# Fitting a Helical Minibinder to a Beta Sheet

How do you cover an oily patch without stranding the charges around it? That is the problem posed by this DUF1934 domain-containing protein, whose strands present leucines, isoleucines and aromatic rings alongside aspartate, glutamate and arginine.

The target sequence: MNKVIVSVVGTQKDVYGEENRIELLTVGRHYLKNGINYISYQDSESTGMEGTATLLKVGEDCVTLVRKGQVEHTQQFKLQESSSSLYRTPYGDMTLTILTNNLDISFGSASGTIDIGYELVVDGQWQSANHLYIKICADNNVCNAVN

The starting 94-residue minibinder: NRRRRRRRELFFRFLFNLFFLFVFFLFSSRVVALLRELIELLVDNADDDDEDDEAIKPLVERISDKLDDDKRRVFEEFLSIIRRKVRRYRRRNR

None of these binders has been made or assayed; all structures and outcomes are computed. Each mutant is built from and compared with the incumbent, the best design so far, and its swaps carry forward only if it takes over. Residues belong to the binder unless marked as the target's.

## 1. What do Arg84Gln and Arg92His do?

In helix 4, Arg84 forms a salt bridge with target Glu18 and a hydrogen bond with target Asn20. Arg92 hydrogen-bonds to target Tyr16.

Result: The mutant ranks worse. It has no reliable pose, perhaps because two shorter, largely neutral side chains cannot replace the arginines' reach and charge.

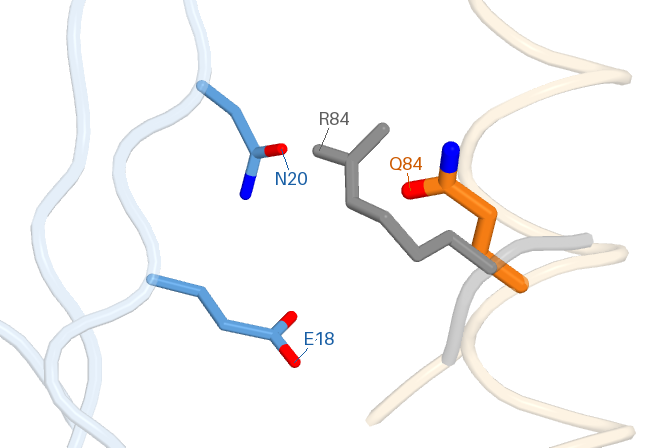
Arg84Gln near target Glu18 and Asn20, with the old side chain gray, the new orange and target residues blue. The close-ups each come from a single predicted structure, whose polar contacts are dashed; the description keeps to bonds found in a majority of the models.

## 2. How do Phe12Arg and Val74Ala fare?

Phe12, in helix 1, rests against target Thr89 and Tyr91. Val74, in helix 4, meets target Ile22 and Leu24.

Result: A predicted loss. The binder's placement becomes uncertain. Both swaps give up nonpolar packing surface, so either could be responsible.

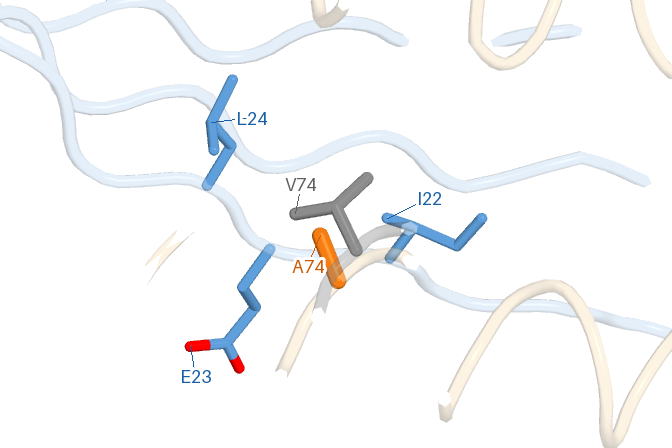
Val74Ala beside target Ile22, Glu23 and Leu24.

## 3. What follows from Phe22Tyr and Leu26Glu?

Both sit in helix 1. Phe22 covers the target strand from Gly10 to Gln12, while Leu26 touches target Val8 and Leu24.

Result: Binding is predicted to be far weaker. No dependable complex emerges. Burying a carboxylate among hydrocarbons is probably costly, though the tyrosine hydroxyl may contribute.

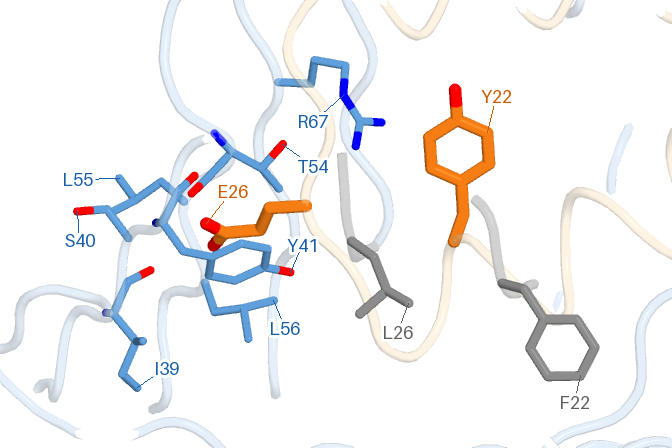
Leu26Glu and Phe22Tyr overlaid on the earlier pose, with target Tyr41, Leu56 and Arg67.

## 4. What about Leu26Gly with Glu77Leu?

Leu26 again starts against target Val8 and Leu24. Glu77, in helix 4, only grazes target Arg21 and Ile22.

Result: The pair ranks far worse. The pose is unresolved, but glycine removes the side chain and tends to loosen helices, making it a plausible cause.

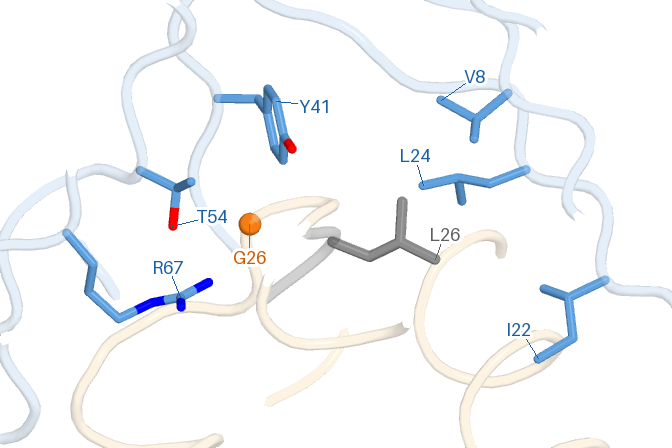
Leu26Gly overlaid on the earlier pose, near target Val8, Ile22 and Leu24.

## 5. How do Ser29Ala and Lys71Glu compare?

Ser29, in helix 2, hydrogen-bonds to the target backbone at Gln70 and Val71. Lys71, in helix 4, bonds to target Thr26 and Gln42 and lies against target Asp43.

Result: The swaps are predicted to impair binding. With no trustworthy pose, the lost hydroxyl and repulsion from target Asp43 both remain possible explanations.

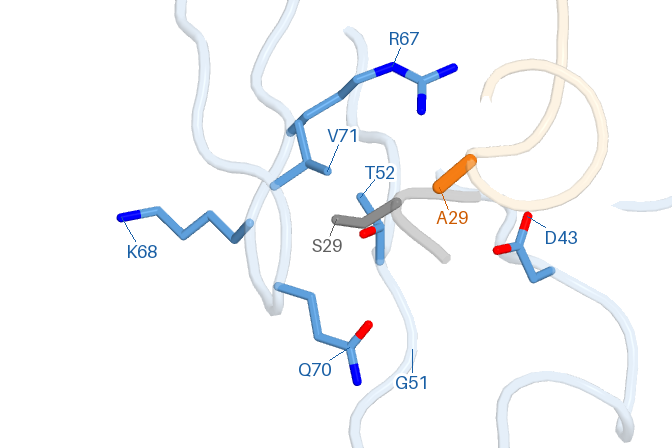
Ser29Ala near target Lys68, Gln70 and Val71.

## 6. Where do Glu77Lys and Arg88Ala lead?

Glu77 is peripheral, whereas Arg88, farther along helix 4, leans on target Tyr16 and pairs with target Glu18.

Result: A large predicted loss. The binder cannot be placed reliably. Losing the salt bridge is a likely cause, although the charge reversal may also matter.

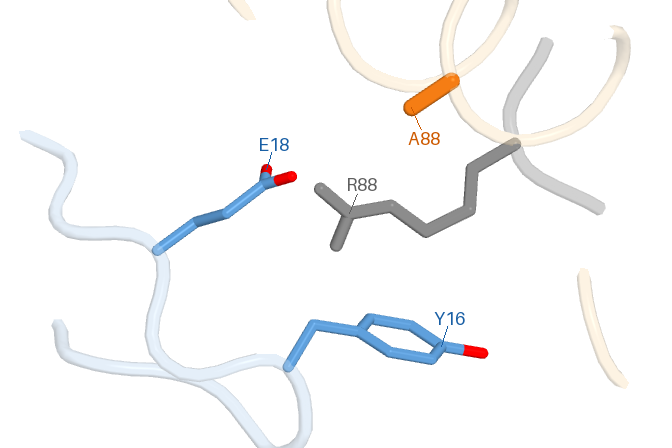
Arg88Ala beside target Tyr16 and Glu18.

## 7. What comes of Phe19Ile, Arg36Ala and Lys85Leu?

Phe19, in helix 1, has no consistent partner. Arg36, in helix 2, bonds to the backbone of target Arg88, and Lys85, in helix 4, bridges target Asp14 and Glu18.

Result: This combination ranks worse. None of the new residues keeps hold of the target, and Ser29 and Arg92 lose hydrogen bonds too. The missing polar links probably account for the drop.

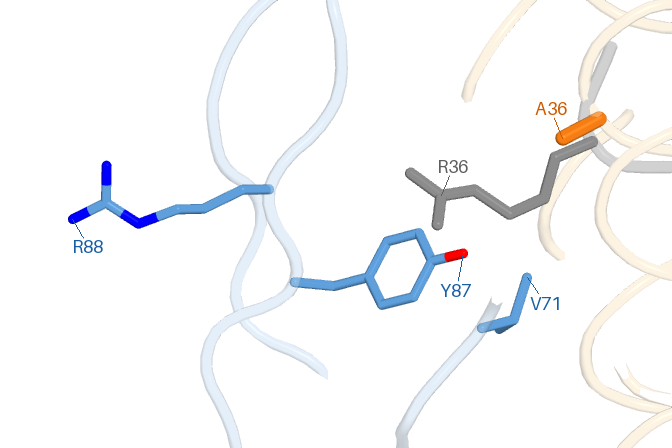
Arg36Ala near target Val71, Tyr87 and Arg88.

## 8. What happens with Phe14Leu, Phe27Pro and Leu67Ile?

Phe14, in helix 1, touches target Tyr16. In the loops, Phe27's backbone bonds to target Arg67, and Leu67 brushes target Asp43 and Ser44.

Result: The trio is predicted to diminish binding greatly. No clear pose remains. Proline might distort the backbone facing target Arg67, but its effect is not isolated.

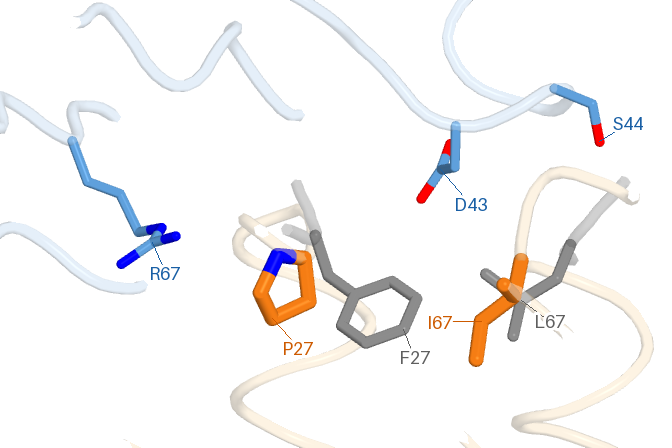
Phe27Pro and Leu67Ile overlaid on the earlier pose, with target Asp43, Ser44 and Arg67.

## 9. How does the site take Phe16Tyr and Ile81Tyr?

Phe16, in helix 1, nestles among target Tyr87, Met94 and Leu96. Ile81, in helix 4, meets target Asn20.

Result: This mutant ranks far worse. Its docking is uncertain; a buried hydroxyl at position 16 or crowding at 81 could explain it.

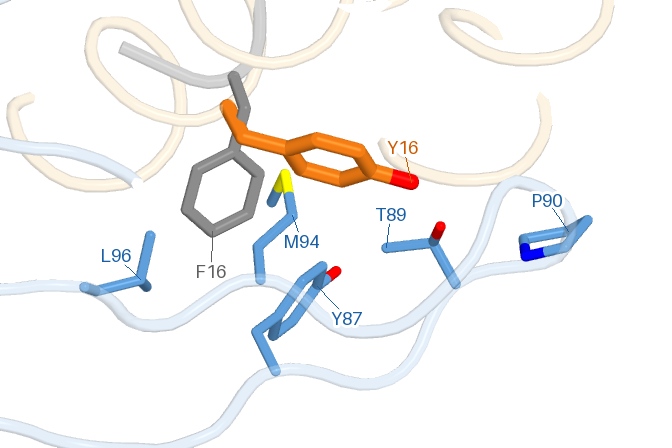
Phe16Tyr overlaid on the earlier pose, among target Tyr87, Met94 and Leu96.

## 10. What do Leu21Phe, Val32Asp and Asp70Glu do?

Leu21, in helix 1, contacts target Tyr118 and Asn130. Val32, in helix 2, touches target Val71, and Asp70, in helix 4, skims target Leu24 and Leu25.

Result: A predicted gain, and a new incumbent. Phe21 adds contact with target Gly10, Asp32 forms a salt bridge with target Arg67, and Glu70 hydrogen-bonds to target Leu25's backbone. Broader packing, charge pairing and longer reach may each help.

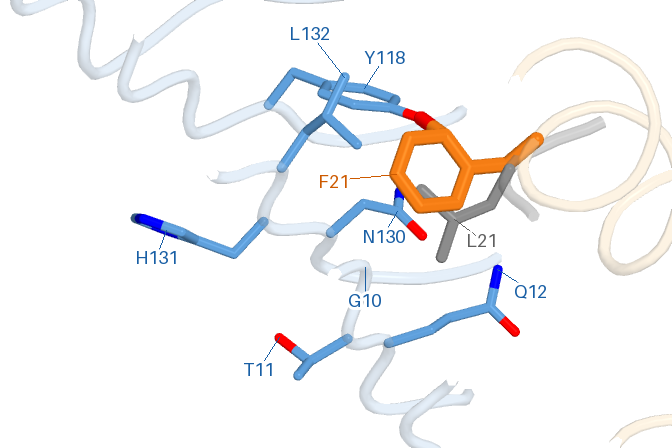
Leu21Phe near target Gly10, Tyr118 and Asn130.

## 11. How do Phe25Ala and Ser29Leu fare?

Phe25, in helix 1, sits among target Leu65, Phe77 and Leu132. Ser29 now bonds to target Lys68's backbone.

Result: The mutant is predicted to bind far more weakly. Ala25 scarcely reaches the target, and Leu29 finds no lasting partner. An emptied hydrophobic pocket probably compounds the lost hydrogen bond.

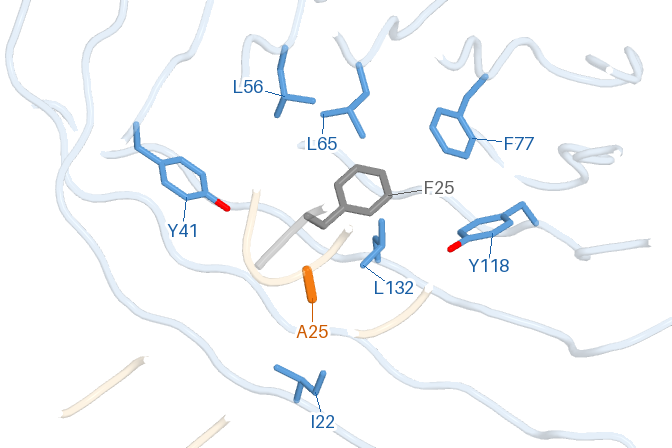
Phe25Ala among target Leu65, Phe77 and Leu132.

## 12. What does Leu26Phe do alone?

In the incumbent, Leu26 lies against target Val8, Ile22 and Leu24.

Result: The swap is predicted to boost binding and joins the incumbent. Phe26 keeps those partners and adds target Gly10, Glu23 and Leu132. This spot seems to reward nonpolar bulk, consistent with the glutamate and glycine mutants.

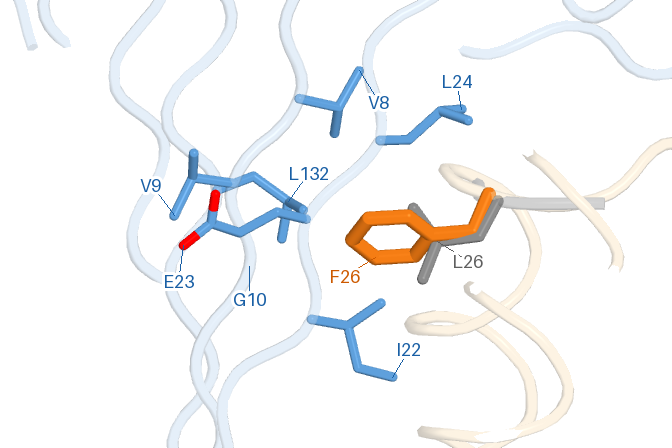
Leu26Phe among target Val8, Gly10, Ile22, Leu24 and Leu132.

## 13. What about Ile81Thr?

Ile81 now contacts both Asn20 and Ile22 on the target.

Result: It ranks worse. Thr81 retains target Asn20 but loses target Ile22, and Phe26 sheds some packing. Threonine may be too small and polar here, where tyrosine may have been too large.

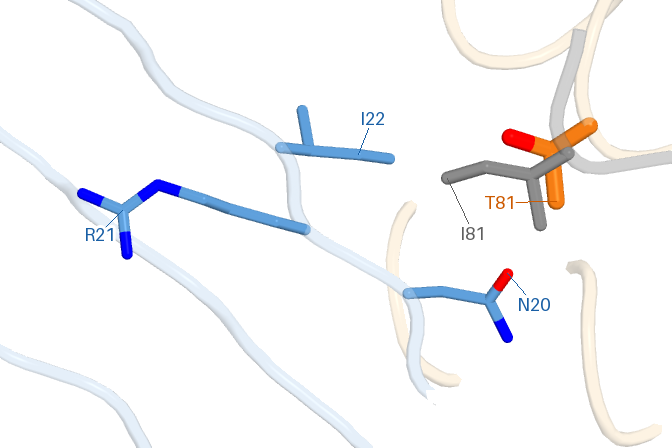
Ile81Thr beside target Asn20, Arg21 and Ile22.

## 14. Where does Glu9Lys lead?

Glu9, early in helix 1, makes only glancing contact with target Tyr91.

Result: The ranking is essentially unchanged, and the incumbent stays. Lys9 settles against that tyrosine, but this edge position appears to tolerate either charge.

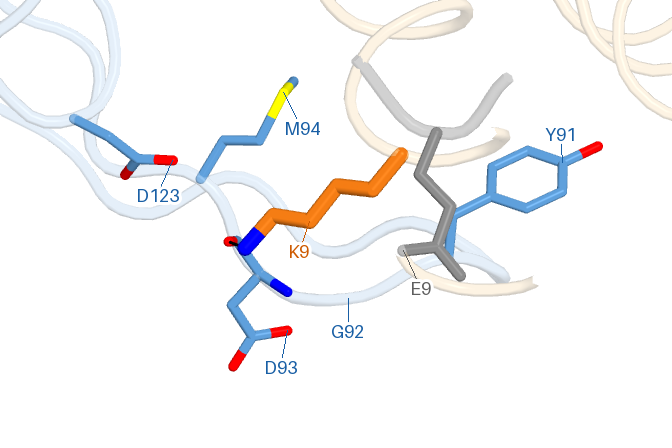
Glu9Lys near target Tyr91, Asp93 and Asp123.

## 15. What comes of Phe12Ile and Phe19Ala?

Phe12 spans target Thr89 and Tyr91, while Phe19 still lacks a regular partner.

Result: Weaker binding is predicted. Ile12 holds only target Tyr91, and Phe14 slips off target Asp14 and Tyr16. The ring's breadth probably matters at position 12, though Phe19 could support the binder's own fold.

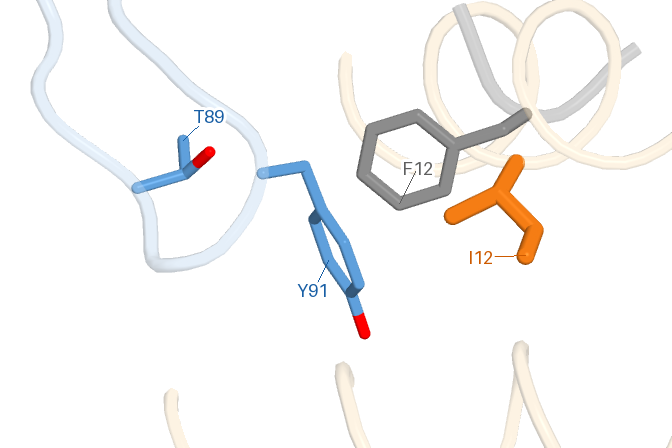
Phe12Ile beside target Thr89 and Tyr91.

## 16. What happens with Arg13Glu, Phe22Asp and Phe24Trp?

Along helix 1, Arg13 pairs with target Asp123, Phe22 covers a patch including target Gly10 and Ile22, and Phe24 meets target Leu65 and Arg67.

Result: The mutant ranks worse. The binder shifts, with Asp22 bridging to target Arg67 and Trp24 reaching target Leu56, Phe77, Leu132 and Ile134. Glu13 loses the salt bridge, and Phe12 and Phe14 lose packing. The new contacts apparently cannot repay those losses.

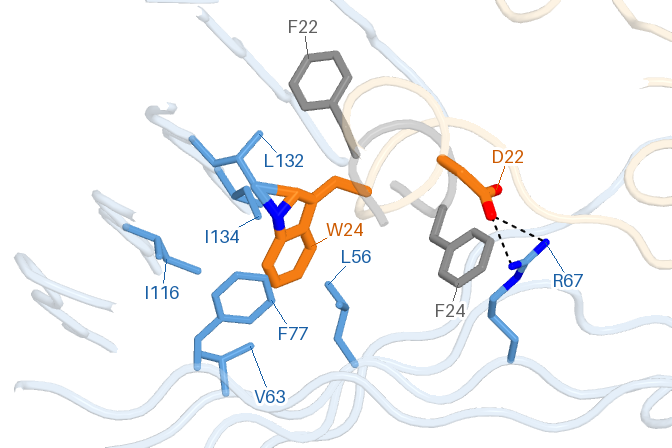
Phe24Trp and Phe22Asp near target Leu56, Arg67 and Phe77, with the old binder overlaid on the new pose.

## 17. How do Val43Ser, Glu77Arg and Arg88Gln compare?

Val43, in helix 2, lightly touches target Tyr91, as Glu77 does target Arg21 and Ile22. Arg88 now bridges target Asp14 and Glu18.

Result: The predicted loss is large. Ser43 disengages, Arg77 merely brushes target Glu23, and Gln88 offers just a hydrogen bond to target Glu18. Lost charge pairing is plausible, but as in mutant 6, position 77 also turns positive.

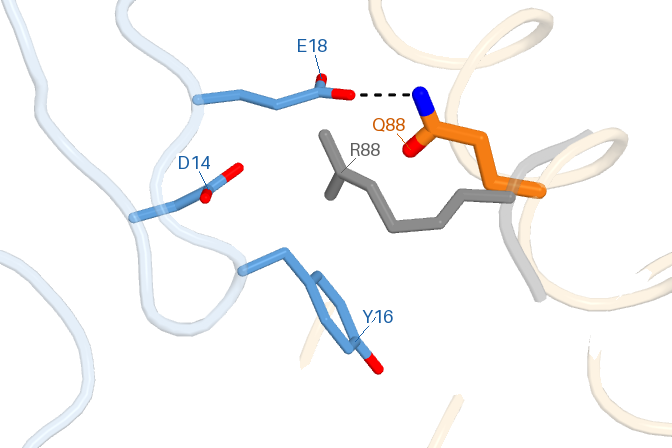
Arg88Gln near target Asp14, Tyr16 and Glu18.

## 18. What follows from Ser28Pro and Val74Thr?

Ser28, in the loop after helix 1, hydrogen-bonds to target Asp43 and, through its backbone, target Arg67. Val74 rests on target Leu24.

Result: The pair is predicted to improve binding and is kept. Pro28 lies against target Gln42, while Thr74 and Glu77 bond to target Glu23's backbone. Proline may stiffen the loop, and threonine, unlike alanine, preserves valine's branched shape while adding a hydroxyl. Either could drive the gain.

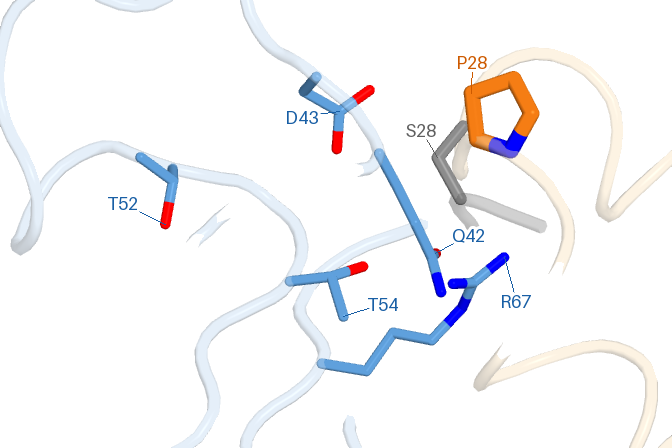
Ser28Pro near target Gln42, Asp43 and Arg67.

## What this target wants

The best design, mutant 18, ranks far better than the start and has a confidently modelled interface. It carries Leu21Phe, Leu26Phe, Ser28Pro, Val32Asp, Asp70Glu and Val74Thr.

Its sequence: NRRRRRRRELFFRFLFNLFFFFVFFFFPSRVDALLRELIELLVDNADDDDEDDEAIKPLVERISDKLDDEKRRTFEEFLSIIRRKVRRYRRRNR

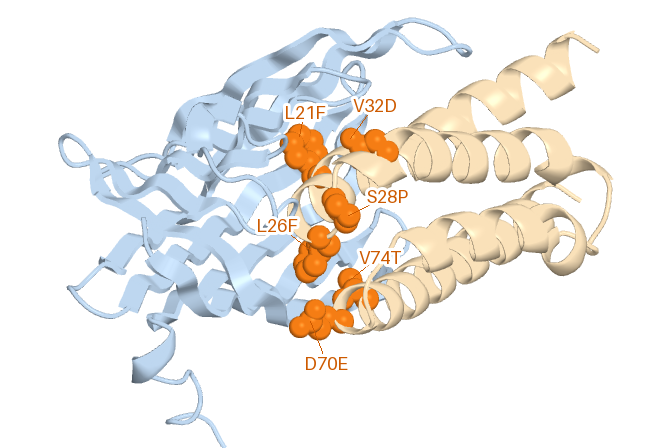
The final complex, with the target pale blue, the binder pale orange and changed side chains as orange spheres.

The predictions favor an aromatic helix 1 across the target's strands, with phenylalanines at 12, 16, 20, 21, 22, 24, 25 and 26, backed by Ile81 in helix 4. Single swaps support Phe26 and Ile81; the other preferences rest on grouped swaps or modelled contacts.

Around that core, they favor matched charges: Arg13 facing target Asp123, Asp32 facing target Arg67, and Arg84, Lys85 and Arg88 facing the target's Asp14 and Glu18. Proline fits at 28, and hydrogen-bonding side chains at 71 and 74.

They argue against shrinking the core side chains or making them acidic, and against stripping positive charge from the end of helix 4.